Q: The target is a SWIM-type domain-containing protein from Bacillota: MNFGNWNENVHTDYEQIKRIAFSQRIKSENVTVNAENETAVIVGSDGIYDVTLNSCTCFDFGARNLPCKHMYRLAAELGFLDDLPKTNRKAAKAFKDNIQTDINHYKELYLSGAISIEKFNKIVNALLSK

The starting antibody Fv, numbered sequentially along each chain, is: VH: QVQLQESGPGLVKPSETLSLTCTVSGFLIYEDLFHWVRQAPGKGLEWLGVINLEGTVKYNTPFTSRLTISVDTSKNQFSLKLSSVTAADTAVYYCARSNSMNLKHWGQGTLVTVSS VL: EIVLTQSPDFQSVTPKEKVTITCRASQSITHHLHWYQQKPDQSPKLLIKHANTLLSGIPSRFSGSGSGTDFTLTINSLEAEDAATYYCQQSYNFLITFGQGTKLEIK

Predicted complex (target, then binder):
Amino acid sequence: MNFGNWNENVHTDYEQIKRIAFSQRIKSENVTVNAENETAVIVGSDGIYDVTLNSCTCFDFGARNLPCKHMYRLAAELGFLDDLPKTNRKAAKAFKDNIQTDINHYKELYLSGAISIEKFNKIVNALLSK
Amino acid sequence: QVQLQESGPGLVKPSETLSLTCTVSGFLIYEDLFHWVRQAPGKGLEWLGVINLEGTVKYNTPFTSRLTISVDTSKNQFSLKLSSVTAADTAVYYCARSNSMNLKHWGQGTLVTVSS
Amino acid sequence: EIVLTQSPDFQSVTPKEKVTITCRASQSITHHLHWYQQKPDQSPKLLIKHANTLLSGIPSRFSGSGSGTDFTLTINSLEAEDAATYYCQQSYNFLITFGQGTKLEIK
């Protein structure tokens, strides 16, 4: 898998596989692709991100200088990720593991009395629908 | 509806470490970013740094040698340590939450005075 | 470092008048410019994100415009409660910077 100037070994690391997994959950209605320029604008809940195959205006890219989920989403929209079935299986597992970690965190908050059962159920439903 | 509350000592001696904690009420999500910003009396806003739930940090350049930001997701807390403080570090310290690098939610701020 | 320069530093204004505050970036930041209001002894409050998007609950007399290097915050009919210090902030290069602030007073 090659896109932009990234060494293909970058995409085999677990943290990068996580970002590939999360890129699949970005809703298509929030992605606007310019295929000629190989760019996208991706709308988040509180932000708008300018995305290229080599950069993104999000914190994750700025802090790590490695592909973020937005950059993987652009690569997927342009067809650069279609030949990675092994990476896609790893990405699906990484996504499930992260969702379970979030659920466990909120379960602890419920058990401690910090949130109600109704609020916990609402959070879990929102996490599972991503 | 997200509430942020700074806590820590209001007085710190020169050359010591300033230590603050921000407690977040409500839900943490994967996209959450937590910031520290300070404001010297009568001066403007100065961004110190940011952390995500994975513990990834970015510090403002002048502070990279003195600043540590950390997160404890089991307690819904993130923390600031600023070492080797001087009178120039006297400020109101704010914690803030966002998920897009604009700072939507702010704590009340806490004044920290560095005095011998 | 992206430097944001606000103009003016201070302005005394009459109620009902139109107020314009500018923010100039040392390089293009596209639309990644945000505006804050800070009243005395209060935390800053986000007014406008991404140059021109007004946050929920902010009065419609506030508006933002610009892209690239030159940005403007406009208060179309100043109210007494708008007396505050206003800051611009950029998020383009992952190292947040603020403008030096513009203080508005009511005369």

A: All structures and outcomes here are a model's predictions, plausible but never measured.

Q: The first step is VH T56I, in CDR-H2, where threonine rests against target F59. What happens?

A: The modelled interaction gets stronger, so this becomes the parent, the design on which further swaps are made. Isoleucine keeps F59 and also reaches target R64. A larger nonpolar side chain probably suits the aromatic ring and arginine's hydrocarbon stem. VH F27, L28 and Y30 also gain contacts, so the benefit may not be purely local.

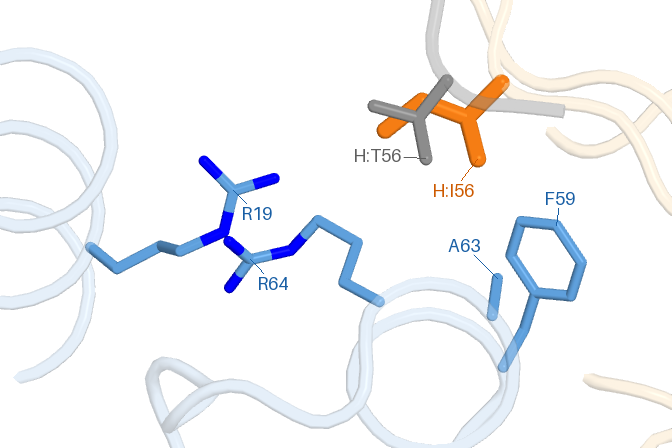
VH T56I is shown with the old side chain gray, the new one orange, and target R19, F59, A63 and R64 blue. Only one of the repeated predictions is pictured each time, with dashes for its possible hydrogen bonds; the description keeps to bonds found in a majority of the models.

Q: VH L28, in CDR-H1, lies against target N121 and hydrogen-bonds to it through its own backbone. What does L28T do?

A: Predicted binding is weaker, and leucine stays. Threonine has no lasting contact, and VH F27, N76 and K104 lose their links to target Y110, N121 and D46, respectively, although VL gains some contacts. The shorter, beta-branched residue may seat the loop differently.

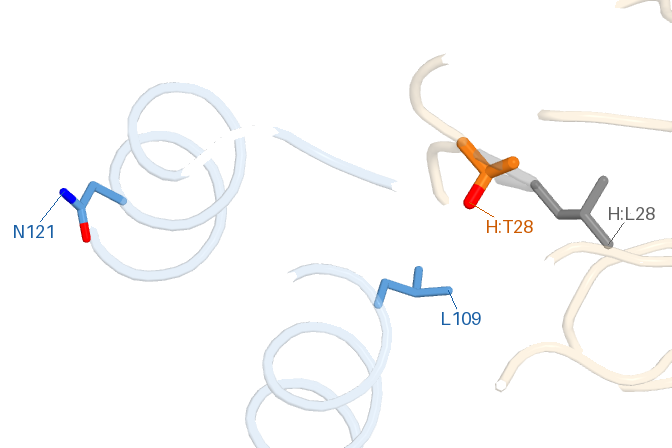
VH L28T is shown with target L109 and N121.

Q: VL T53, in CDR-L2, has no regular partner on the target. How about T53Q?

A: Predicted binding is about the same, and the parent is kept. Glutamine only grazes target I48, probably too lightly to matter.

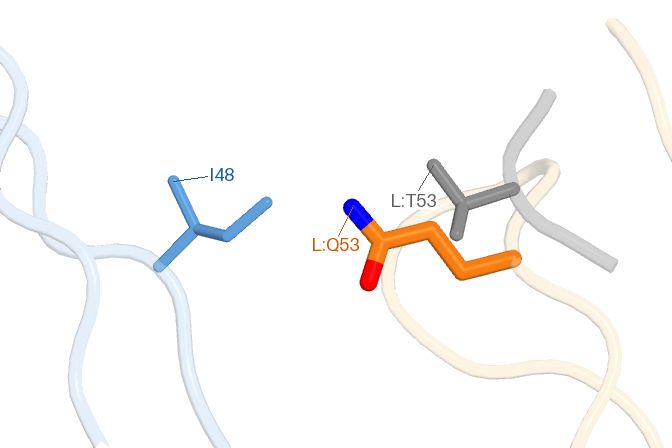
VL T53Q appears beside target I48.

Q: In CDR-L1, VL T30 just brushes target D50. What comes of T30R?

A: The modelled interaction gets stronger, and the swap joins the parent. Arginine lies against D50 and forms a salt bridge with it. Its reach and positive charge plausibly suit that carboxylate.

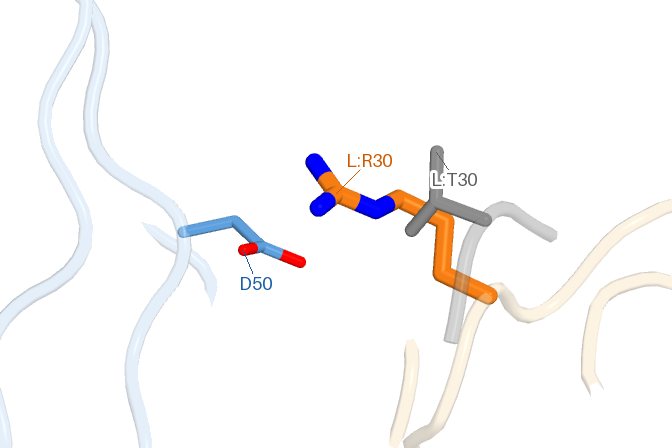
VL T30R appears with target D50.

Q: And if that arginine, paired with target D50, is swapped in VL R30I?

A: There is little change in predicted binding, and arginine stays. Isoleucine hardly reaches D50 and cannot form a salt bridge, so charge pairing alone seems not to explain the previous gain. The contacts leave open why isoleucine does as well.

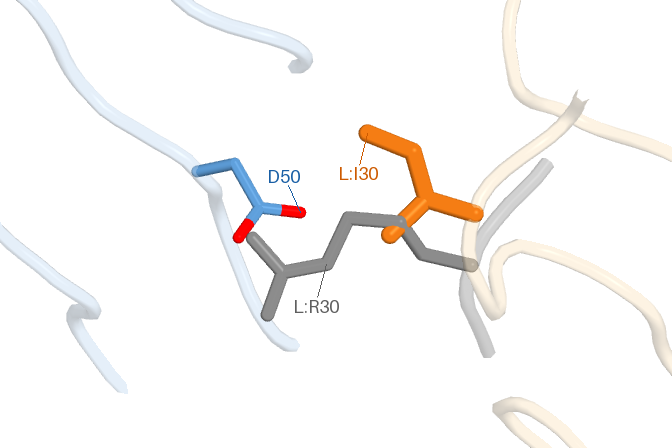
VL R30I is drawn with target D50.

Q: The next step combines VL R30Y and VL K49Y. The arginine bridges to target D50, while the framework lysine skims target S45 and D46. How does it fare?

A: Predicted binding is weaker, so neither is kept. VL Y30 holds no steady contact, while VL Y49 settles against target D46. VH N99 loses its hold on D46, and VH S100 gains contact with target G47. Either bulky ring might be responsible, and this step cannot separate them.

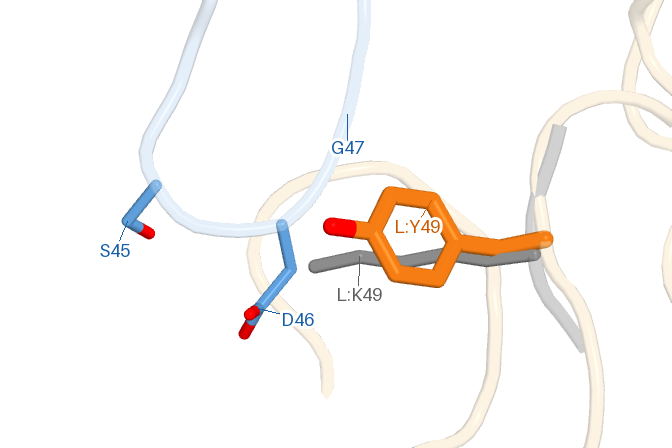
VL K49Y is shown with target S45, D46 and G47.

Q: In the current parent's CDR-H1, VH F27 sits against target I123, and VH L28 lightly touches target Y106. What about F27L with L28I?

A: The modelled interaction gets weaker, and both are dropped. Neither new residue keeps a stable contact. VH N99 also loses its backbone hydrogen bond to target D46, though VL K49 gains a salt bridge there. The loop may need the original shapes to reach the target, but neither swap can be singled out.

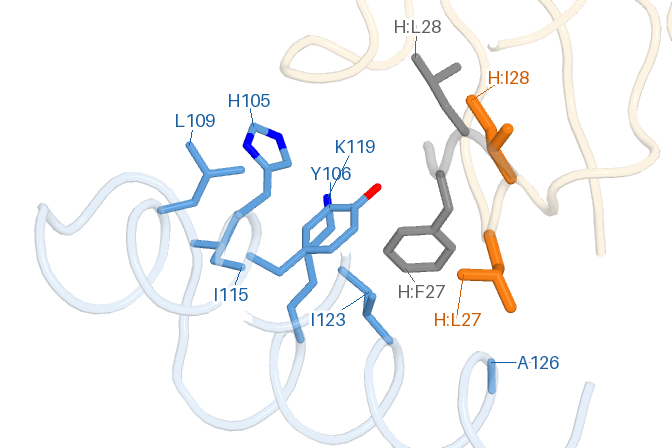
VH F27L and L28I are shown among target residues including Y106, L109, K119 and I123.

Q: VH S100, in CDR-H3, nestles against target D46 and hydrogen-bonds to its backbone, while VL K49 grazes target S45 and D46. What follows from VH S100H plus VL K49E?

A: Predicted binding is much weaker, and the parent stands. The model cannot place this antibody reliably, so there are no new contacts to interpret. Histidine might crowd a site that fits serine, or glutamate might repel D46, but both ideas are conjecture.

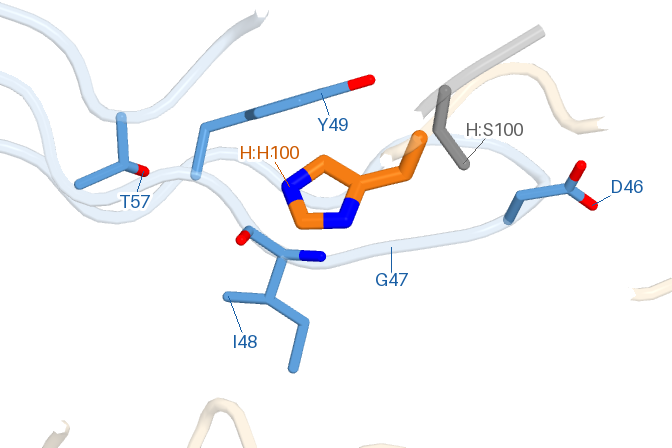
VH S100H is drawn with target D46, G47, I48, Y49 and T57.

Q: VL H50, in CDR-L2, covers target G47 and I48 and hydrogen-bonds to the I48 backbone. What does H50L do?

A: The modelled interaction gets much weaker, so histidine remains. Leucine still meets both residues but lacks the hydrogen bond. VH N99 and S100 lose some contact with target D46, while VL K49 gains a salt bridge to it. The cost could come from losing either histidine's polarity or its flat ring.

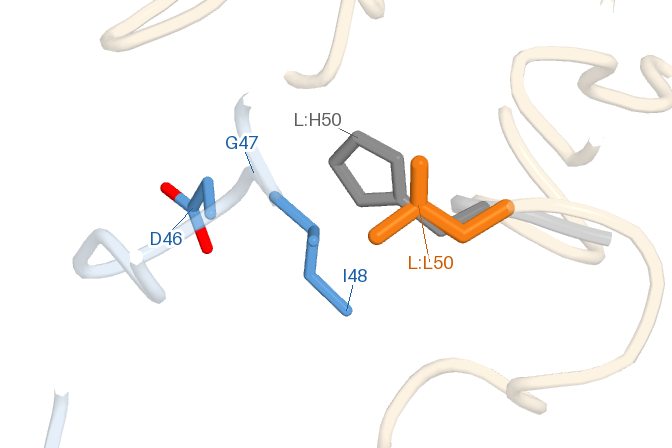
VL H50L appears with target D46, G47 and I48.

Q: Next come VH N99Q in CDR-H3 and VL L95P in CDR-L3. The asparagine hydrogen-bonds to target S45 and holds target D46 by packing and a backbone hydrogen bond. The leucine has no consistent target contact. What is the result?

A: Predicted binding is much stronger, and both swaps enter the parent. Yet glutamine only brushes target S45, D46 and Y49, and proline finds no partner. Elsewhere, VL K49 replaces VH K104 in bridging to D46, and VL F94 gains contact with target F59. Proline restricts the backbone and might position its neighbour F94, or glutamine might let CDR-H3 resettle. Neither can be credited alone.

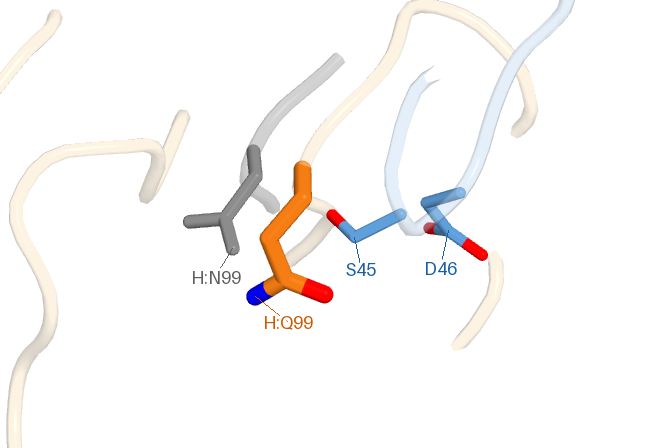
VH N99Q is shown with target S45 and D46.

Q: VL S91, in CDR-L3, makes glancing contact with target T57. How does S91G go?

A: The modelled interaction is essentially unchanged, and serine is retained. Glycine touches T57 just as faintly, suggesting that the hydroxyl contributes little.

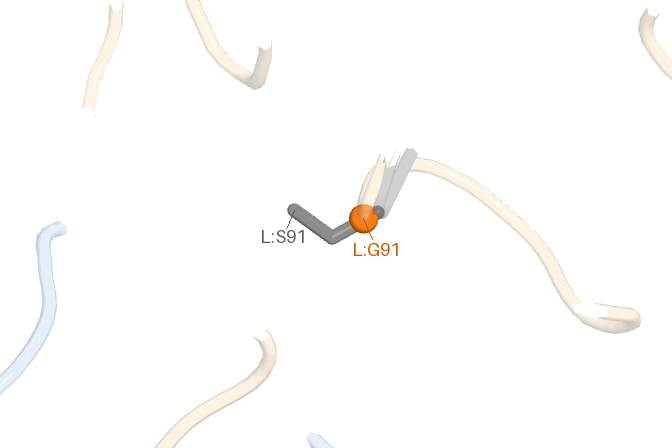
VL S91G is shown with no target residue near enough to draw.

Q: VH I56 leans on target F59 and R64. What happens with I56D?

A: Predicted binding is weaker, so isoleucine stays. Aspartate touches both residues but brings its negative charge close to target D60. Repulsion is a likely cause, and isoleucine's advantage over both threonine and aspartate suggests a preference for a nonpolar side chain.

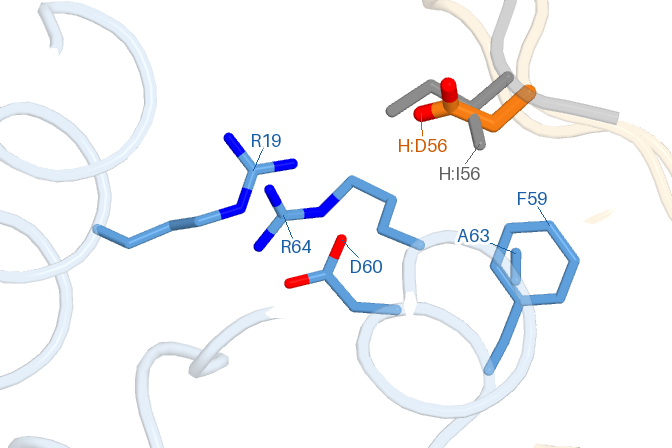
VH I56D is drawn with target R19, F59, D60, A63 and R64.

Q: VH S98, in CDR-H3, makes no persistent target contact. What about S98N?

A: Predicted binding holds about level, and the parent is unchanged. Asparagine reaches target D46, and VH K104 regains its salt bridge there. That aspartate already has several partners, so more may add little.

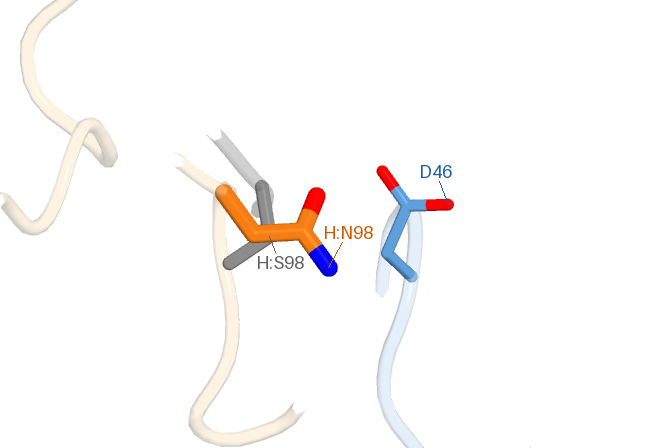
VH S98N appears beside target D46.

Q: VL H50 still lies over target G47 and I48, bonded to the I48 backbone. How does H50F compare?

A: The modelled interaction stays about the same, and histidine is kept. Phenylalanine preserves the packing without the hydrogen bond. Since leucine also lacks that bond and fares far worse, a flat ring is probably what matters, although the two swaps are made on different parents.

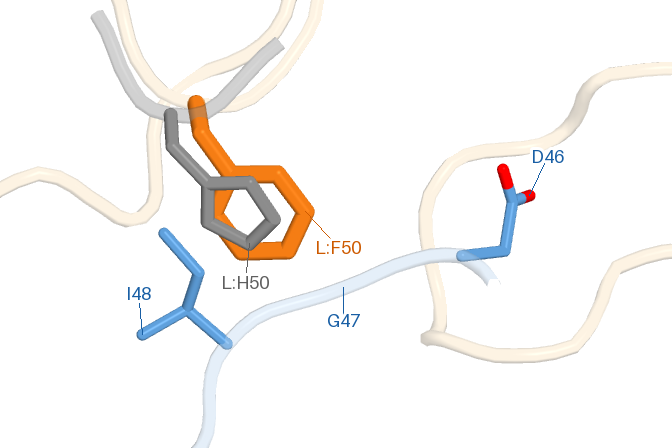
VL H50F is shown with target D46, G47 and I48.

Q: Which design comes out best overall?

A: It carries VH T56I and N99Q with VL T30R and L95P. Its predicted binding is much stronger than the starting design's, with moderate confidence in the modelled interface. Its sequence is: VH: QVQLQESGPGLVKPSETLSLTCTVSGFLIYEDLFHWVRQAPGKGLEWLGVINLEGIVKYNTPFTSRLTISVDTSKNQFSLKLSSVTAADTAVYYCARSQSMNLKHWGQGTLVTVSS VL: EIVLTQSPDFQSVTPKEKVTITCRASQSIRHHLHWYQQKPDQSPKLLIKHANTLLSGIPSRFSGSGSGTDFTLTINSLEAEDAATYYCQQSYNFPITFGQGTKLEIK

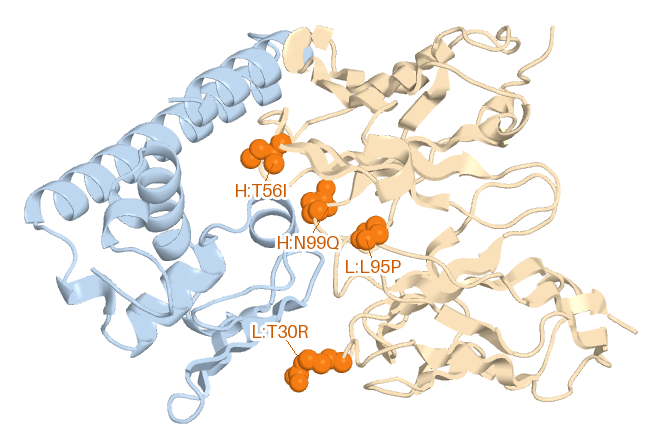
The whole final complex is shown with the target pale blue, the binder pale orange, and side chains that differ from the start as orange spheres.

Q: What does this target want from a binder?

A: The predictions favor largely nonpolar packing around target F59, supplied by VH L33, V50, I56 and M101 and VL F94. At target D46 to I48, they favor backbone hydrogen bonds from the small polar VH S100 and N102, a positive partner in VL K49, and an aromatic ring at VL 50. Arginine at VL 30 pairs with target D50, though isoleucine does about as well. VH Q99 and VL P95 are favored as a pair.

VH F27 and L28 appear worth keeping against the helical surface around target Y110, F120 and N121. VH E54 bridges to target K18 and R19, but no step probes it.

The predictions disfavor aspartate at VH 56, threonine at VH 28 and leucine at VL 50. They also disfavor three combinations: VH F27L with L28I, VL R30Y with K49Y, and especially VH S100H with VL K49E.